Side-chain changes in a minibinder modelled against peptide deformylase

A histidine from the conserved metal-binding motif marks the site studied here on Amycolatopsis peptide deformylase, the enzyme that removes the formyl group from newly made proteins. The structures and outcomes described are plausible computed predictions, none verified by experiment.

Target sequence: MRGVTVHAIRIAGDPVLHAPTREVVGFDEELRTLTEDMFETMYAAEGVGLAANQIGIDLRVFVYDCPDDEGNQHKGLVVNPRLETSEVPESMPDPDDDWEGCLSAPGESYPTGRASWAKVTGFDLEGQPIEVEGTGYFARCLQHETDHLDGYIYLDRLIGRYAREAKRMLKRNKWGVPGNSWLPEPADV

Starting binder sequence: MVEDMSDEELERMAENEPRRLAFYMFRVEDPEDKERIFRFLAAALGGRVKTLRDLQRELPMRQ

In silico complex, binder last:
């Protein structure tokens, strides 16, 4: 029986967050162990999604356990995701509805423009093709996690005053440079 | 589990740790249990929270 490990979460500025991830080639026990650790890390961090590069693993896989706007919970993972979306708004995001946060910028949230619909295609742990489709907050999650695997963080999507505020926040926290991480406390005892 | 907590425990958690309670509430499968917990969160967050969408707005989730 293998132990499940909670991993340190890398903070904005770590190079692994800012470069595209490598595609998964082997659907093996190490991939399975990685995703188990990713779920446990996500739960310990009280997050609704986690990409592998947020824990320093340069592989194209994300996990999620995320509500939609109607309160329905969606749980799963996608290996080698490819993203399709509806139109991404160019207007200022709505500060009442468009809040987004990231475990790689802990304690921060900013309004962020995202498409209202998203579909991710990829593979499950057995290498079988899957599709995951969502609207609203779940669509935001799918876009957020796929962005991570492409080397983007939601702070890269901010516009106007929110982009300026985030830049100041990174300086204030001494983030935006390599070497910062945090370790969530395990959720289950 | 949060659905097994007493009303007094839920009231305290909704007041002191609303984000954590919301995180666990969304994972509760039984709709009646989810609604019960939601009422404590809505009460703690004031009149602007009447729906689950309102709750997500007031307590944004993270990824």

The 63-residue binder placed its C-terminal tail in a pocket lined by that histidine, H144, and by target V48, Y137 and C141. Its second and fourth helices lay against neighbouring, largely acidic surfaces. Each design was made from and compared with the best so far, called the reference.

(1) The first design combined F23H and L52S. Binder F23, in the second helix, had rested on target Y43, E46 and G47, while L52, in the fourth, grazed target E70 and G71. Predicted affinity was lower, and the changes were discarded. No reliable pose emerged to explain the loss.

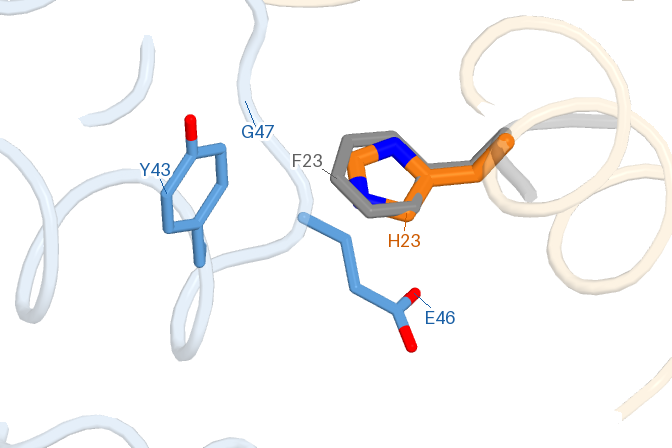
F23H beside target Y43, E46 and G47, with the old side chain gray, the new one orange and target residues blue. In every panel, a dashed line is a polar contact in that particular model; only those that persist from model to model count as bonds in the text.

(2) F23A removed the same ring from target Y43, E46 and G47, and K34R replaced a third-helix lysine hydrogen-bonded to the backbone of target G71. The design ranked lower than the reference. Its placement was uncertain, so lost aromatic packing was only a possible cause.

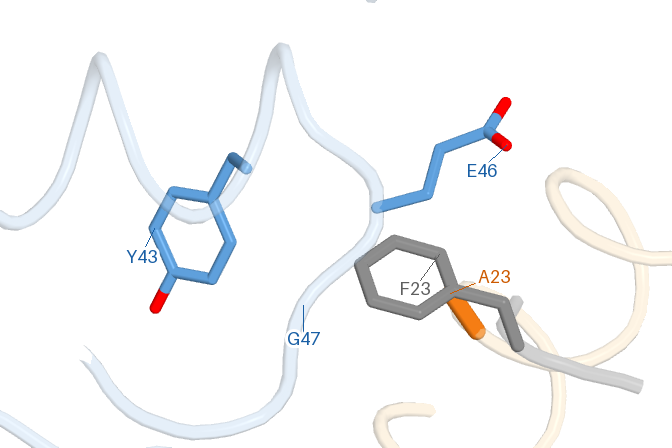
F23A beside target Y43, E46 and G47.

(3) F26I altered a second-helix ring lying on target P67 and G71, while Q63R replaced the terminal glutamine lodged among target V48, G49, C141, H144 and E145. The binder was predicted to bind far more weakly and could not be positioned with confidence. Arginine may have been costly to bury, but its effect was inseparable from that of F26I.

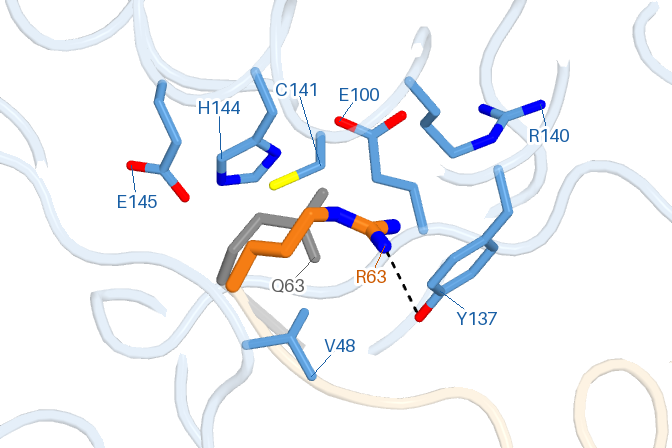
Q63R among target V48, Y137, R140, C141 and H144.

(4) F23N and Q63W changed the residues facing target Y43 and the H144 pocket, respectively. Predicted affinity was about the same, and the reference stood. N23 hydrogen-bonded to the backbone of target E46, and W63 added contacts with target C66, E100 and R140. The pocket thus accommodated a large ring, whose packing may have offset that lost at position 23.

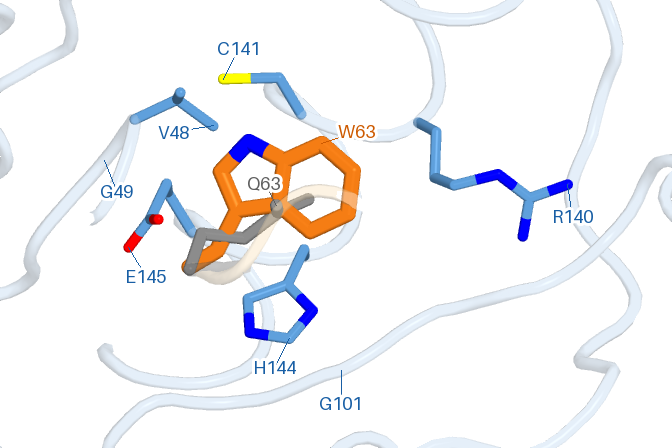
Q63W among target V48, R140, C141, H144 and E145.

(5) R20D reversed a second-helix charge that had formed a salt bridge with target E46, and R57K shortened a fourth-helix residue touching target D96. This pair ranked lower. The model offered no dependable contacts, although repulsion between D20 and target E46 was a reasonable suspicion.

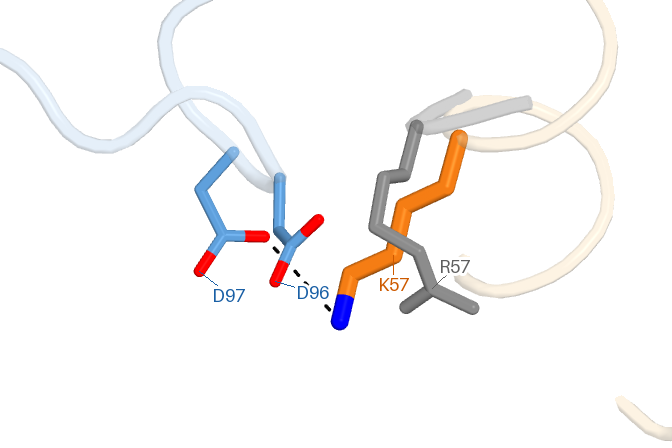
R57K near target D96 and D97.

(6) F23T replaced the ring on target Y43, E46 and G47, and M61F replaced a tail methionine lying against target V48 and Y137. Weaker binding was predicted. T23 scarcely reached E46, whereas F61 kept the methionine's partners and added target P67. Lost packing at position 23 therefore seemed the likelier cause.

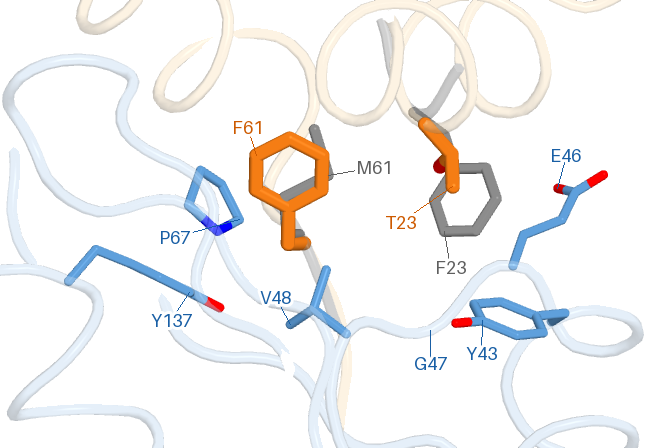
M61F and F23T with target Y43, E46, V48, P67 and Y137.

(7) R20N and R53A removed two arginines, the first paired with target E46 and the second, in the fourth helix, with target D69 and D97. Predicted affinity fell, leaving the starting binder as the reference. No trustworthy pose was obtained, but giving up salt bridges to an acidic surface plausibly contributed.

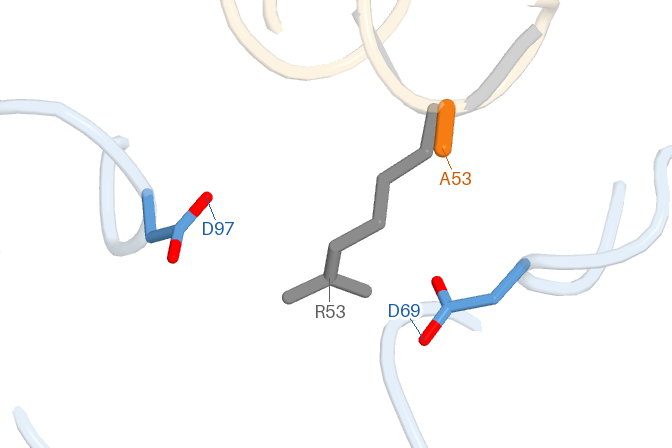
R53A near target D69 and D97.

(8) F26Y added a hydroxyl to the ring on target P67 and G71, and Q63M replaced the pocket glutamine, which had hydrogen-bonded to target Y137. The design was predicted to bind more tightly and became the reference. Y26 retained P67 alone. M63 gained packing against target E100, Y137 and R140 while preserving its backbone hydrogen bonds. A flexible, nonpolar side chain probably suited the pocket, although the two changes were not separated.

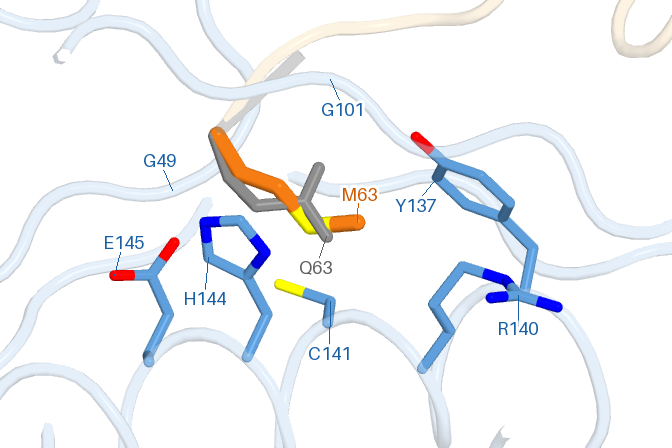
Q63M among target G101, Y137, R140, C141 and H144.

(9) Q56N shortened a fourth-helix residue that skimmed target P67, D68, D69 and Y137, while M61I altered the methionine on target V48, P67 and Y137. The design ranked below the new reference. N56 only brushed Y137, I61 packed against V48 alone, and binder M63 lost its backbone hydrogen bond to target Q54. Branching close to the backbone may have shifted the tail.

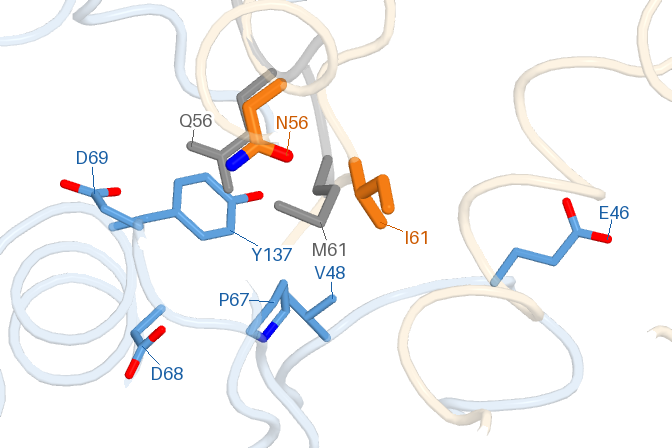
M61I and Q56N with target V48, P67, D69 and Y137.

(10) R62E reversed the charge of a tail residue resting on target L103, and M63F exchanged the pocket methionine for a ring. Predicted affinity was essentially unchanged, and neither was kept. E62 preserved the backbone pairing with target V48 and hydrogen-bonded to the backbone of target G107. F63 occupied much the same pocket, but binder M61 lost packing on target P67 and Y137, so gains and losses may have cancelled.

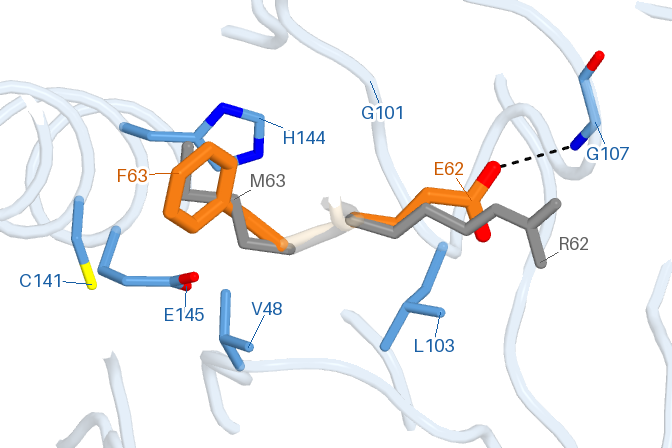
M63F and R62E with target V48, L103, G107, C141 and H144.

(11) Y26D put an acid in place of the ring on target P67, and M63Q returned glutamine to the H144 pocket. The result was predicted to bind more weakly. D26 made only glancing contact with target P67 and Q73, and Q63 lacked methionine's packing against target E100, Y137 and R140. Either loss could have mattered.

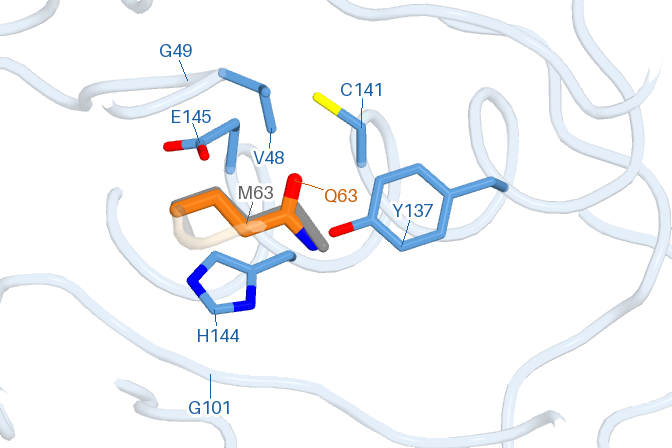
M63Q among target V48, G49, Y137, C141 and H144.

(12) Y26M replaced the tyrosine on target P67, and R57D the arginine against target D96. Predicted affinity was lower. M26 still reached P67 and added target G71, but D57 sat near the like charge of target D97, and the tail lost some packing. Repulsion from the acidic loop was a likely contributor.

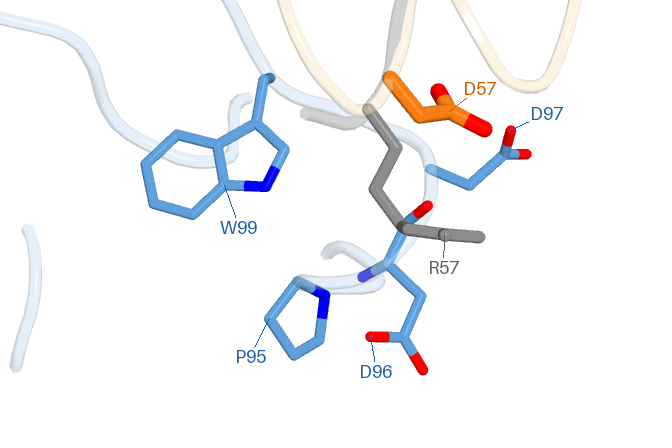
R57D beside target P95, D96, D97 and W99.

(13) F23W enlarged the ring on target Y43, E46 and G47, while Q56L replaced the glutamine loosely adjoining target P67 and Y137. This design ranked higher, and both changes were carried forward. W23 lay against Y43 and E46 and hydrogen-bonded to the backbone of E46 and G47, while L56 settled on Y137. Tryptophan offers both a broad face and a hydrogen-bond donor, and leucine a nonpolar partner for a ring, so either could have helped.

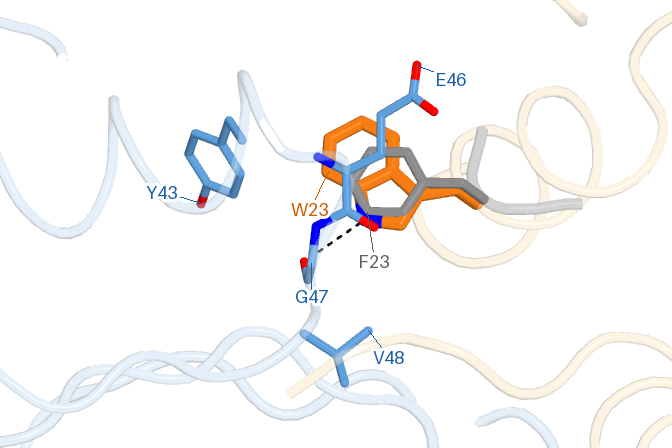
F23W beside target Y43, E46, G47 and V48.

(14) R53M removed a salt bridge to target D97, and R57E reversed the charge next to target D96. Binding was predicted to be weaker than for the updated reference. M53 touched target D69 without being able to pair with its charge, and E57 lay against D97. The fourth helix had apparently lost its electrostatic match to these aspartates.

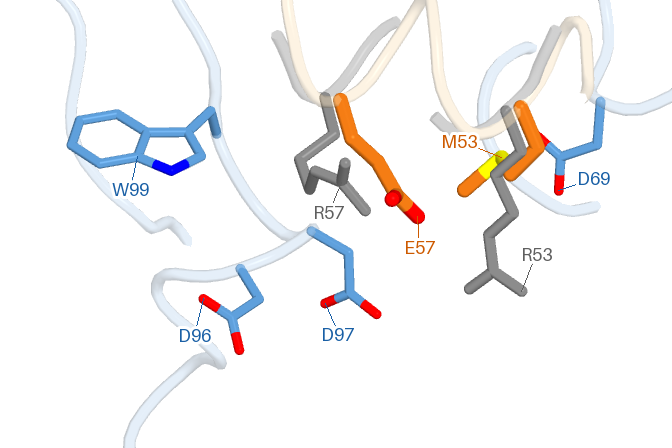
R57E and R53M with target D69, D96, D97 and W99.

(15) R53E replaced the same arginine paired with target D97, and P60Q replaced the tail proline resting on target W99. Predicted affinity was far lower. E53 faced the like charge of target D69. Q60 kept W99 and hydrogen-bonded to target S109, while the packing of binder M61 moved from target Y137 to P67. Repulsion and the loss of proline's rigidity may have acted together.

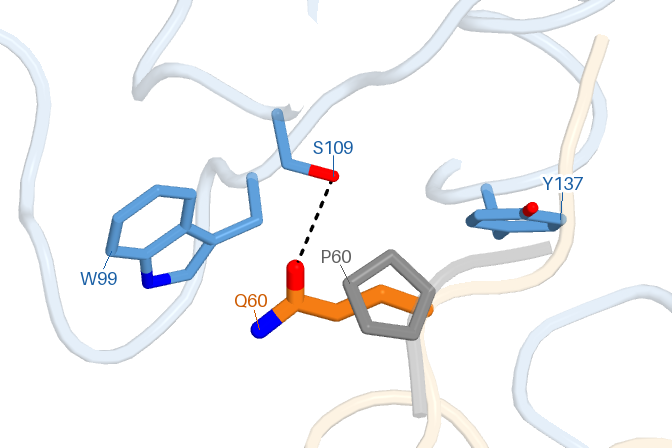
P60Q with target W99, S109 and Y137.

(16) Y26D, at the contact with target P67, was now combined with R62M, at the contact with target L103. The design ranked about level with the reference, which was retained. D26 still touched P67, and M62 added target G101 and C102, although binder K34 and M61 each lost a contact. Unless M62 masked a penalty, position 26 did not require a ring, which hinted that M63Q was the costlier change in design 11.

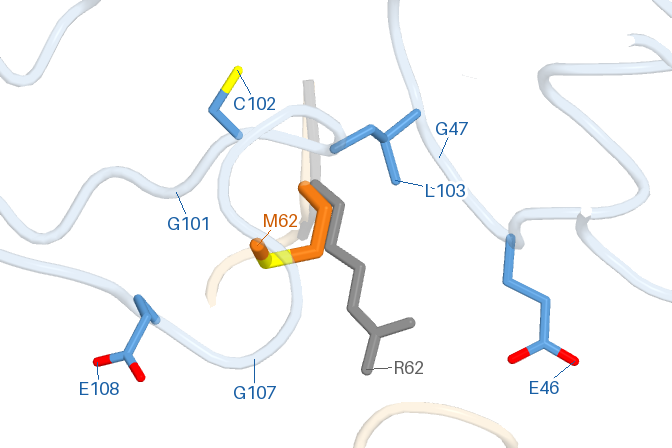
R62M beside target G101, C102, L103 and G107.

(17) Y26F removed the hydroxyl from the ring on target P67, and L52Y enlarged a leucine that had hardly reached target D69, E70 and G71. Predicted affinity was higher, and both changes were kept. F26 regained G71, Y52 lay against E70 and G71, and binder L56 gained P67. Fuller coverage of this stretch of the target probably helped, though neither change was tested alone.

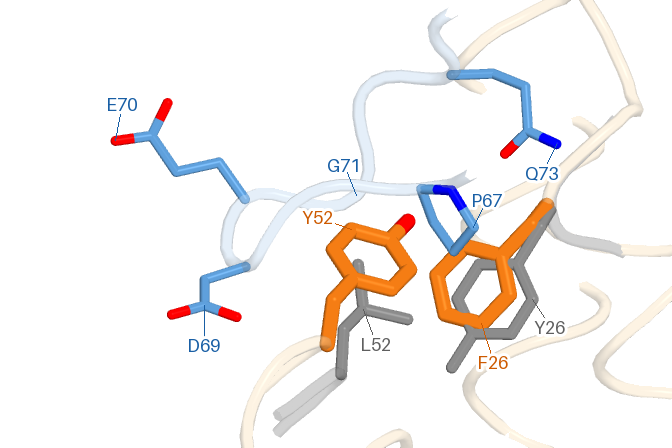
L52Y and Y26F with target P67, D69, E70 and G71.

Design 17 was the best overall, ranking far higher than the start, with a confidently modelled interface. It carried F23W, L52Y, Q56L and Q63M, position 26 having returned to phenylalanine.

Final binder sequence: MVEDMSDEELERMAENEPRRLAWYMFRVEDPEDKERIFRFLAAALGGRVKTYRDLLRELPMRM

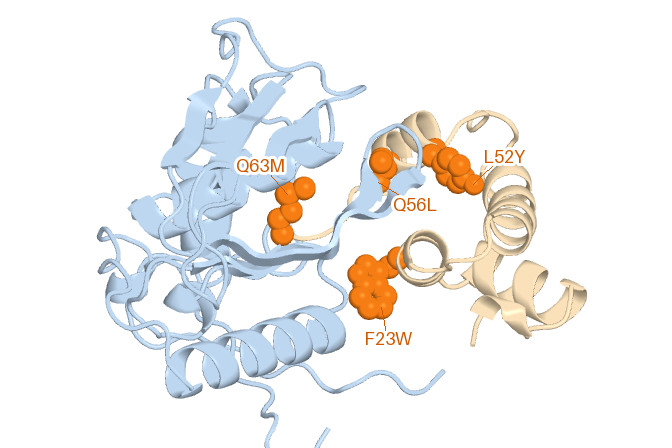
The final complex, with the target pale blue, the binder pale orange and side chains that differ from the start as orange spheres.

Because changes came in pairs, the preferences of single positions remain inferences. The predictions favored a tail held by backbone hydrogen bonds to target V48, G101, L103 and Y137, with binder P60 on target W99, an unbranched methionine at 61 and a nonpolar residue at 63. Methionine was retained in that pocket, and aromatic rings appeared tolerated. On the helices, they favored tryptophan at 23 against target Y43 and E46, tyrosine at 52 against target E70 and G71, and leucine at 56 against target P67 and Y137. Arginines at binder positions 20, 53 and 57 matched target E46, D69, D96 and D97, whereas binder positions 26 and 62 seemed more permissive. The predictions argued against acids at 20, 53 or 57 and, less firmly, against small side chains at 23, glutamine at 60, isoleucine at 61 and arginine in the pocket.